# Mutations in a minibinder against a bacterial NIPSNAP domain-containing protein

The target was a bacterial NIPSNAP domain-containing protein.

Target sequence: MIIFQRTASIAPGKAGPALAFAHEIAKTFKAMTSLDLTVMMPVGGNPNRVAWRASYKDLAQMDEMTMKMMSDKNYMSQVASAADLFIPGSVNDEIWRTV

Starting binder sequence: SLESPKLREKYEKLAEFIKKNPVVYRFLKDDVEAAKNSKEALHLLIILSKMFAAWAKFFGRPPDEDIEKYQKLIEEASKELKKEQ

Folding the sequences together gives this model.
């Protein structure tokens, strides 16, 4: 199983809109892929972060779902409209394999 | 390892493009190095590159011709990898 996790730092004063955006993306992802995208907030550490986590059967499924999302104008517009909600360069992606 | 000369060539062209763009390289440095020796890591690099190219295009980062060149290199590496799976 492949685990994808994206973390991003929320820009000053943008916590409400950033969390709303995170949930909108999760809804769009579920509608398009039938897979869950879990929205997470930190329990400790820097509180101005949000994360998204998805599980894929394998890299082939991750590739297929990534292609689907990246080709969808509605999804890409949602992402584009959120550009100022996060600190530039703060996105961190981690890809894990379960053992 | 990337034993196929054709696959290695496609990897090297993609990696060279990434290394020449500091913004992309900063994000993908470890994935570029891992992909040198593993088809699975190369597949992951291709997936991450697709994500980055789509974001760069929507956020107006580099000129469009640079993004189109990146997307072409990604597609060529992806096509070659599929032949070997």
């Amino acid at each position: 199983m492949i685990i994808f996790q994206r973390t991003a730092s929320i820009a000053p004063g943008k916590a409400g809109p950033a969390l709303a955006f995170a949930h909108e993306i999760a809804k769009t992802f579920k509608a398009m892929t039938s897979l869950d995208l879990t929205v997470m907030m930190p329990v400790g550490g820097n509180p101005n972060r949000v994360a998204w986590r998805a599980s894929y059967k394998d890299l082939a499924q991750m590739d297929e779902m990534t292609m689907k999302m990246m080709s969808d104008k509605n999804y890409m517009s949602q992402v584009a409209s959120a550009a100022d909600l996060f600190i530039p360069g703060s996105v961190n992606d981690e890809i894990w394999r379960t053992v | 390892s990337l034993e196929s000369p054709k696959l290695r060539e496609k990897y090297e062209k993609l990696a060279e493009f990434i290394k020449k763009n500091p913004v992309v390289y900063r994000f993908l440095k470890d994935d570029v190095e891992a992909a040198k020796n593993s088809k699975e890591a190369l597949h992951l690099l291709i997936i991450l590159s697709k994500m980055f190219a789509a974001w760069a295009k929507f956020f107006g980062r580099p000129p469009d011709e640079d993004i189109e060149k990146y997307q072409k290199l990604i597609e060529e590496a992806s096509k070659e990898l599929k032949k070997e799976q």

All structures and binding outcomes described here were predicted from computed models of the interface rather than measured.

## Trial 1: F58L

In the starting binder, the initial template, F58 lay on helix 3 against target M76 and A80. Introduced there, F58L gave a predicted affinity that was essentially conserved. Leucine kept both contacts and also reached target V79, suggesting that this nonpolar patch did not require an aromatic ring. The template was unchanged.

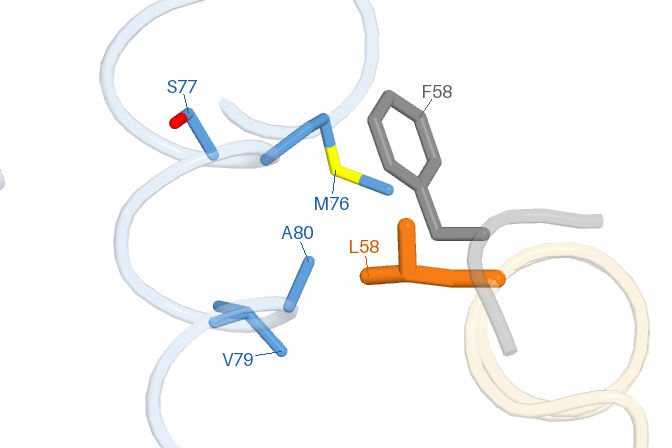
F58L beside target M76, S77, V79 and A80, with the old side chain in gray, the new one in orange and target residues in blue. In every panel, a dashed line is a polar contact in that particular model; the description keeps to bonds found in a majority of the models.

## Trial 2: W55E

Binder W55, about a turn earlier on helix 3, rested against target R6 and V79. With W55E, the predicted affinity for the target rose sharply. Glutamate formed a salt bridge with target R6, hydrogen-bonded to Y75 and lay against M70 and V79, while binder F27 on helix 2 gained a contact with target G89. The benefit probably came from pairing the arginine with an opposite charge, which tryptophan could not supply. This variant became the template.

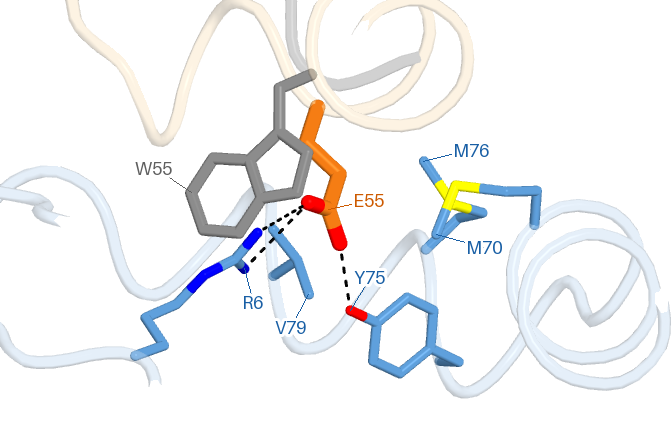
W55E with target R6, M70, Y75, M76 and V79.

## Trial 3: E55K

E55K reversed the charge of the binder residue that engaged target R6 and Y75. The computed verdict was a severely impaired binder. No reliable binding arrangement emerged, plausibly because lysine both removed the salt bridge and brought a positive charge toward the arginine. The template kept E55.

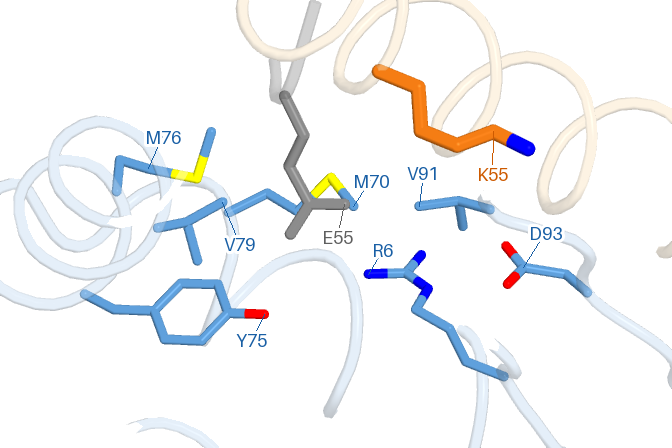
E55K among target residues including R6, Y75, V79 and D93.

## Trial 4: E55F

E55F put an aromatic ring in place of the same glutamate, which also touched target M70 and V79. On the predictions, I judged it a heavy loss for binding. The variant could not be placed on the target with confidence. Phenylalanine might have suited the nonpolar neighbours, but it offered neither a negative charge for target R6 nor a hydrogen bond for Y75, and it was not retained.

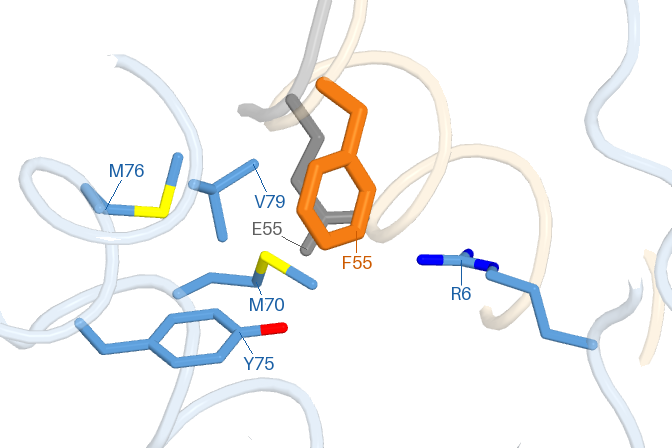
E55F with target R6, M70, Y75, M76 and V79.

## Trial 5: K39P+M51G+F58L

Three helix 3 mutations were combined in K39P+M51G+F58L. In the template, K39 had no stable target contact, M51 lay against target F4 and T66, and F58 now met target V79, F86 and V91. The variant was expected to be far less able to bind.

The binder adopted a different pose, in which G51 only grazed target M76, V79 and A80. Binder L58 touched target A83 and F86, and its backbone hydrogen-bonded to that of G89, S90 and V91. Glycine removed the methionine's packing, and both glycine and proline can destabilize a helix, although the individual effects were not separated. The template stood.

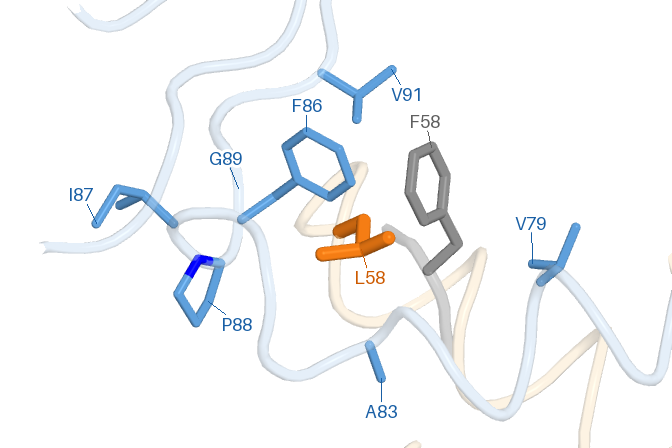
F58L with target residues including V79, A83, F86, G89 and V91.

## Trial 6: E55Y

E55Y replaced the binder's partner for target R6 and Y75 with a ring bearing a hydroxyl group. Scoring the model suggested much poorer binding, and no dependable complex was obtained. Tyrosine can form hydrogen bonds, but this bulky, neutral residue was apparently no substitute for a carboxylate. E55 remained in the template.

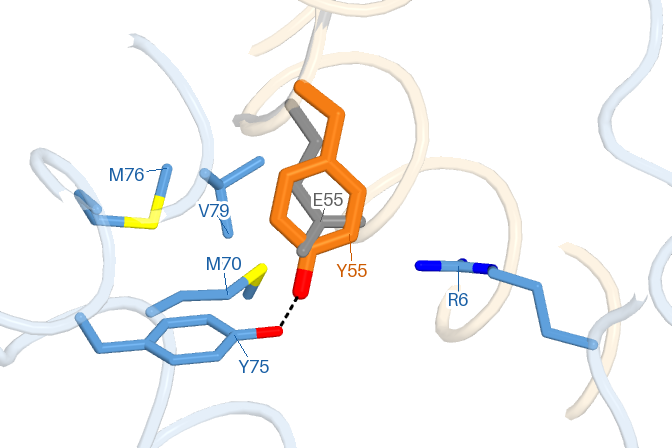
E55Y with target R6, M70, Y75, M76 and V79.

## Trial 7: H43F+M51L+E55L

Binder H43 touched target L59 and hydrogen-bonded to D63, binder M51 met target F4 and T66, and binder E55 paired with target R6. Introduced together, H43F+M51L+E55L gave a badly compromised predicted affinity. The binding mode was left uncertain. Loss of the glutamate could have sufficed, given the single mutations at that position, so little could be concluded about H43F or M51L. None was carried forward.

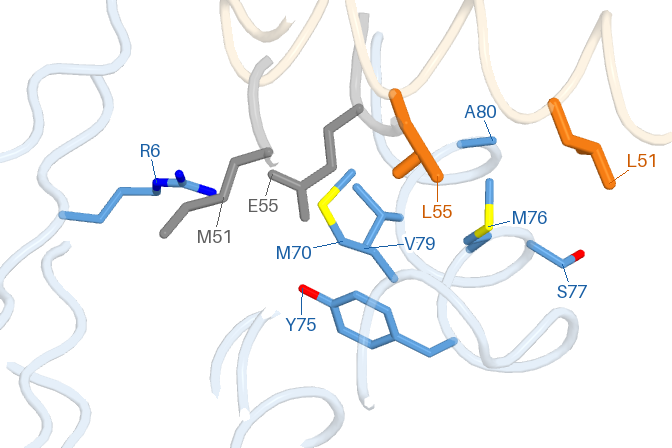
E55L and M51L with target residues including R6, M70, Y75 and V79.

## Trial 8: K50F

Binder K50, midway along helix 3, formed a salt bridge with target D63 and lay alongside M67. With K50F, the predicted affinity fell. Phenylalanine preserved the contact with target M67 but lost the salt bridge, suggesting that nonpolar packing alone did not replace what lysine supplied. The template kept K50.

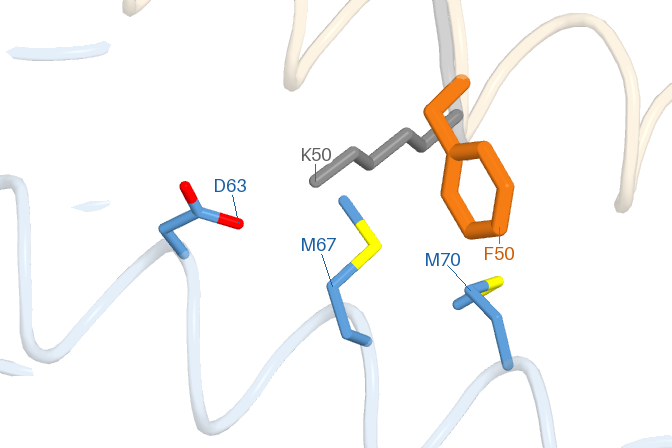
K50F with target D63, M67 and M70.

## Trial 9: E40R+H43S+I47V

E40R+H43S+I47V altered successive turns of helix 3. Binder E40 paired with target R97, binder H43 hydrogen-bonded to target D63, and binder I47 sat among target M62, D63 and T66; all three also touched target L59. The predicted verdict was a greatly impaired binder, with no trustworthy pose. Arginine may have repelled target R97 while the two smaller side chains reduced packing, but no single cause was isolated. The combination was set aside.

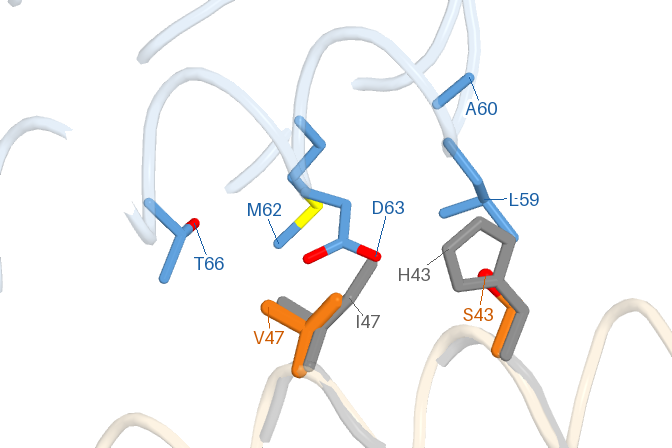
I47V and H43S laid onto the template's pose, with target L59, A60, M62, D63 and T66.

## Trial 10: L44A

L44A shortened a helix 3 side chain that rested on target L59 and I95. From the model, I counted it a win for binding. Alanine made only glancing contact with those residues, and binder E40 lost its contact with target L59, so the contacts did not explain the gain. The template now carried W55E+L44A.

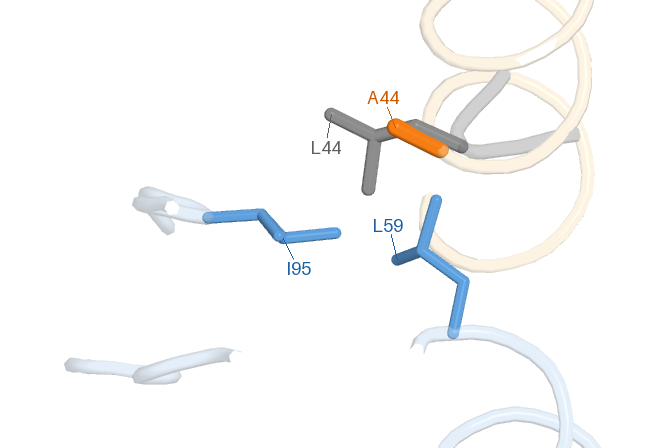
L44A with target L59 and I95.

## Trial 11: F58D

In this template, F58 contacted target F21, V79 and F86. The F58D variant was predicted to be much less able to bind the target. Its position could not be established, probably because a charged aspartate was costly to bury among nonpolar side chains. The mutation was not kept.

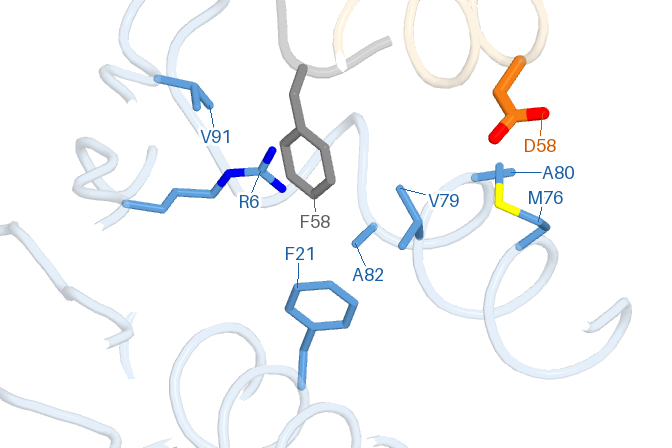
F58D laid onto the template's pose, with target residues including R6, F21, M76 and V79.

## Trial 12: F52Y

F52Y added a hydroxyl to a helix 3 residue that had no persistent contact with the target. Scoring the modelled variant suggested essentially unchanged binding. Tyrosine likewise found no steady partner, which was consistent with the neutral result, and the template retained F52.

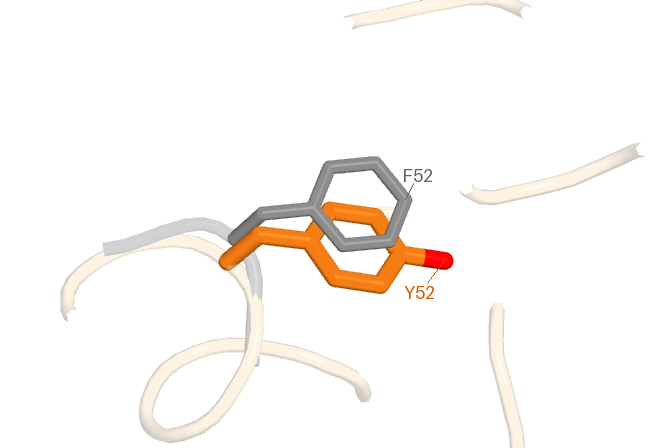
F52Y, with no target residue near enough to be drawn.

## Trial 13: E55M+K57A+F58L

Toward the end of helix 3, binder E55 paired with target R6, binder K57 touched target A80, and binder F58 met target F21, V79 and F86. Introducing E55M+K57A+F58L severely compromised the predicted affinity. No convincing complex resulted. The missing salt bridge was the likeliest cause, although the other two mutations could have contributed. The template was unchanged.

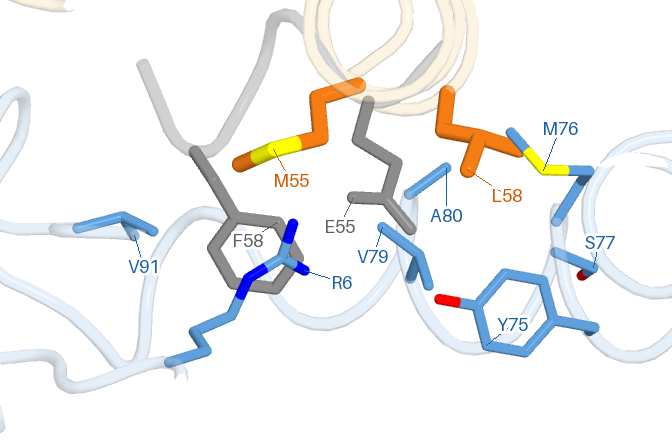
E55M and F58L laid onto the template's pose, with target residues including R6, Y75, V79 and A80.

## Trial 14: F58L

F58L was next made alone in the W55E+L44A template, where the ring lay against target F21, V79 and F86. With this mutation, the computed affinity stayed about where it was. Leucine lost target F21 but kept V79 and F86, again suggesting that an aliphatic side chain was adequate. The template kept F58.

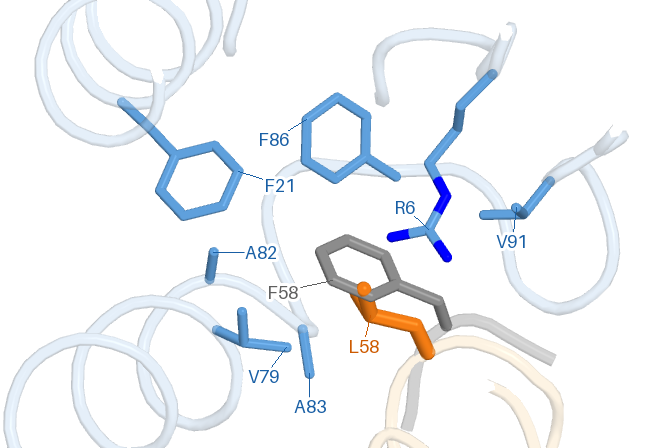
F58L with target residues including F21, V79, A83 and F86.

## Trial 15: F59N

F59N exchanged a helix 3 ring that touched target V91 for a small polar amide. The modelled verdict was a much weaker binder, for which no pose could be assigned reliably. Asparagine presumably lacked the hydrophobic surface needed to seat this end of the helix. F59 was retained.

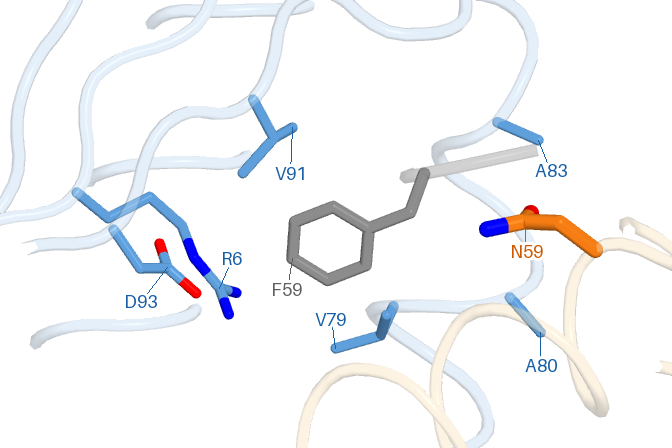
F59N laid onto the template's pose, with target residues including V79, A80, A83 and V91.

## Trial 16: E55M

E55M placed a flexible, uncharged side chain where the binder's glutamate met target R6, M70, Y75 and V79. I rated it a large loss for predicted binding. The model gave no secure placement. Since methionine is fairly close to glutamate in size, the result pointed to lost charge and hydrogen bonding more than to excess bulk. E55 stayed in the template.

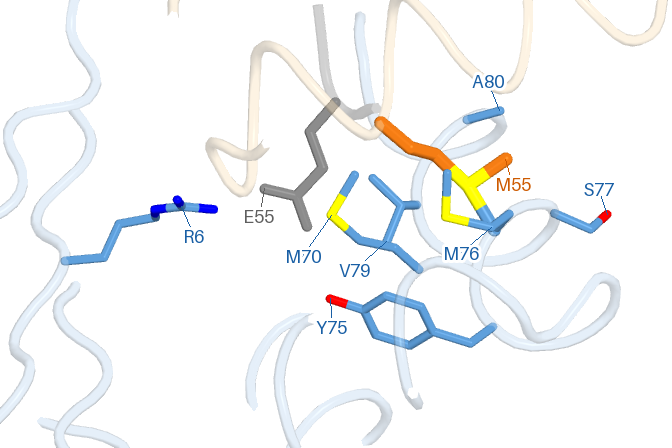
E55M with target residues including R6, M70, Y75 and V79.

## Trial 17: I47N

Binder I47 was nestled among target L59, M62, D63 and T66. The I47N variant was expected to leave the binder far less able to engage the target. No well-defined complex was found. Asparagine is of broadly similar size but polar, which implied that this site depended on hydrophobic packing. The template kept I47.

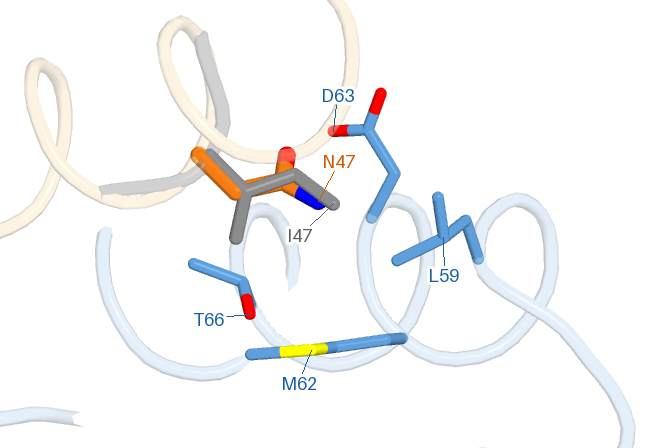
I47N laid onto the template's pose, with target L59, M62, D63 and T66.

## Trial 18: E40R+I47L+F58G

E40R+I47L+F58G spanned helix 3. Binder E40 formed a salt bridge with target R97, binder I47 occupied the site around target M62, and binder F58 touched target F21, V79 and F86. Scoring predicted far poorer binding, and the pose was unresolved. Charge reversal, altered side-chain branching and removal of the ring were all plausible causes that this trial could not distinguish. None of the mutations was adopted.

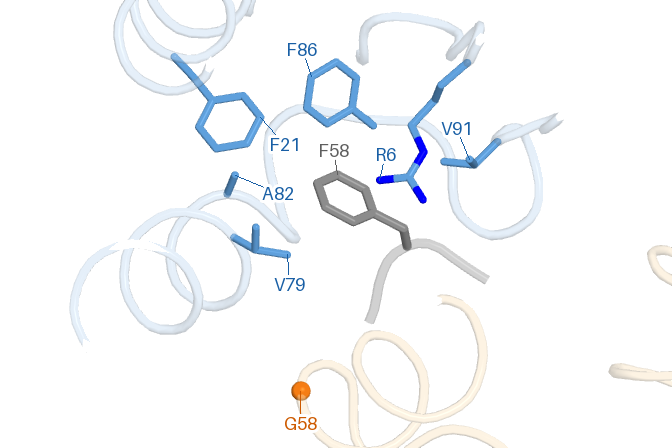
F58G laid onto the template's pose, with target residues including F21, V79, F86 and V91.

## Trial 19: F52Y+F58L+P62M

Neither binder F52 nor P62, in the loop after helix 3, had a lasting target contact, whereas F58 met target F21, V79 and F86. Introduced into the template, F52Y+F58L+P62M gave an improved predicted affinity.

Binder Y52 now touched and hydrogen-bonded to target D93, and binder L58 lay against target M76, V79 and A80. Binder L48 gained contact with target D93, as did binder F59 with target V79 and A80. Binder E55 kept its salt bridge to target R6 but lost M70, Y75 and V79. F52Y and F58L had each been neutral alone and P62M was never tested alone, so no single mutation could be credited; together they may have reseated the helix. All three were carried forward.

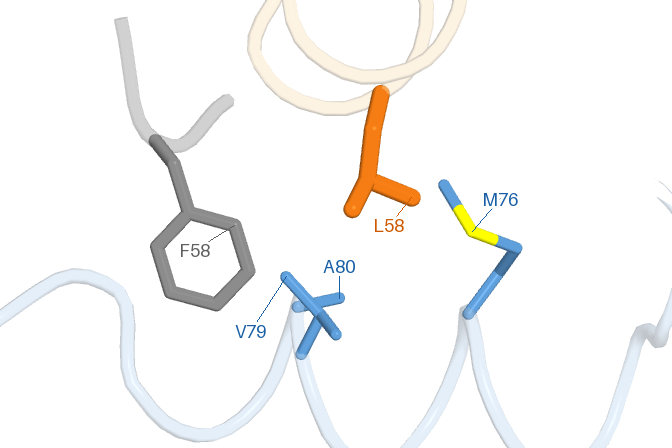
F58L with target M76, V79 and A80, the earlier binder being laid onto the variant's pose.

## L44A+F52Y+W55E+F58L+P62M and the target's preferences

The best design overall carried L44A+F52Y+W55E+F58L+P62M. Its interface was modelled with confidence, and it was predicted to bind far better than the starting binder.

Final binder sequence: SLESPKLREKYEKLAEFIKKNPVVYRFLKDDVEAAKNSKEALHALIILSKMYAAEAKLFGRMPDEDIEKYQKLIEEASKELKKEQ

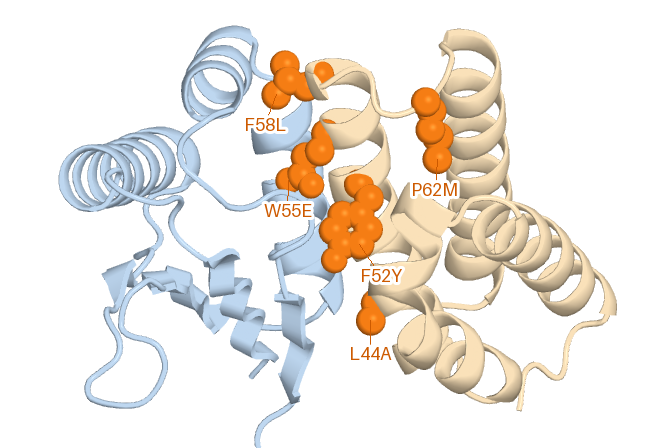
The whole final complex, with the target in pale blue, the binder in pale orange and side chains that differ from the start as orange spheres.

The predictions favored a helix that combined hydrophobic packing with complementary charges. The clearest preference was for glutamate at binder position 55, opposite target R6. Lysine at position 50, paired with target D63, was preferred to phenylalanine. Binder E40 and H43 supplied polar partners for target R97 and D63, respectively, although neither was mutated alone.

The predictions also favored substantial nonpolar side chains: isoleucine at binder position 47 near target M62, leucine or phenylalanine at 58 near target V79, and phenylalanine at 59 beside it. Binder M51 covered target F4 and T66, and binder A54 met target M70, but their separate contributions were untested. Alanine was preferred to leucine at position 44, while tyrosine at 52 reached target D93 only in combination. The changes to avoid were neutral or positive residues at 55, loss of the positive charge at 50, and small polar or charged residues at 47, 58 or 59.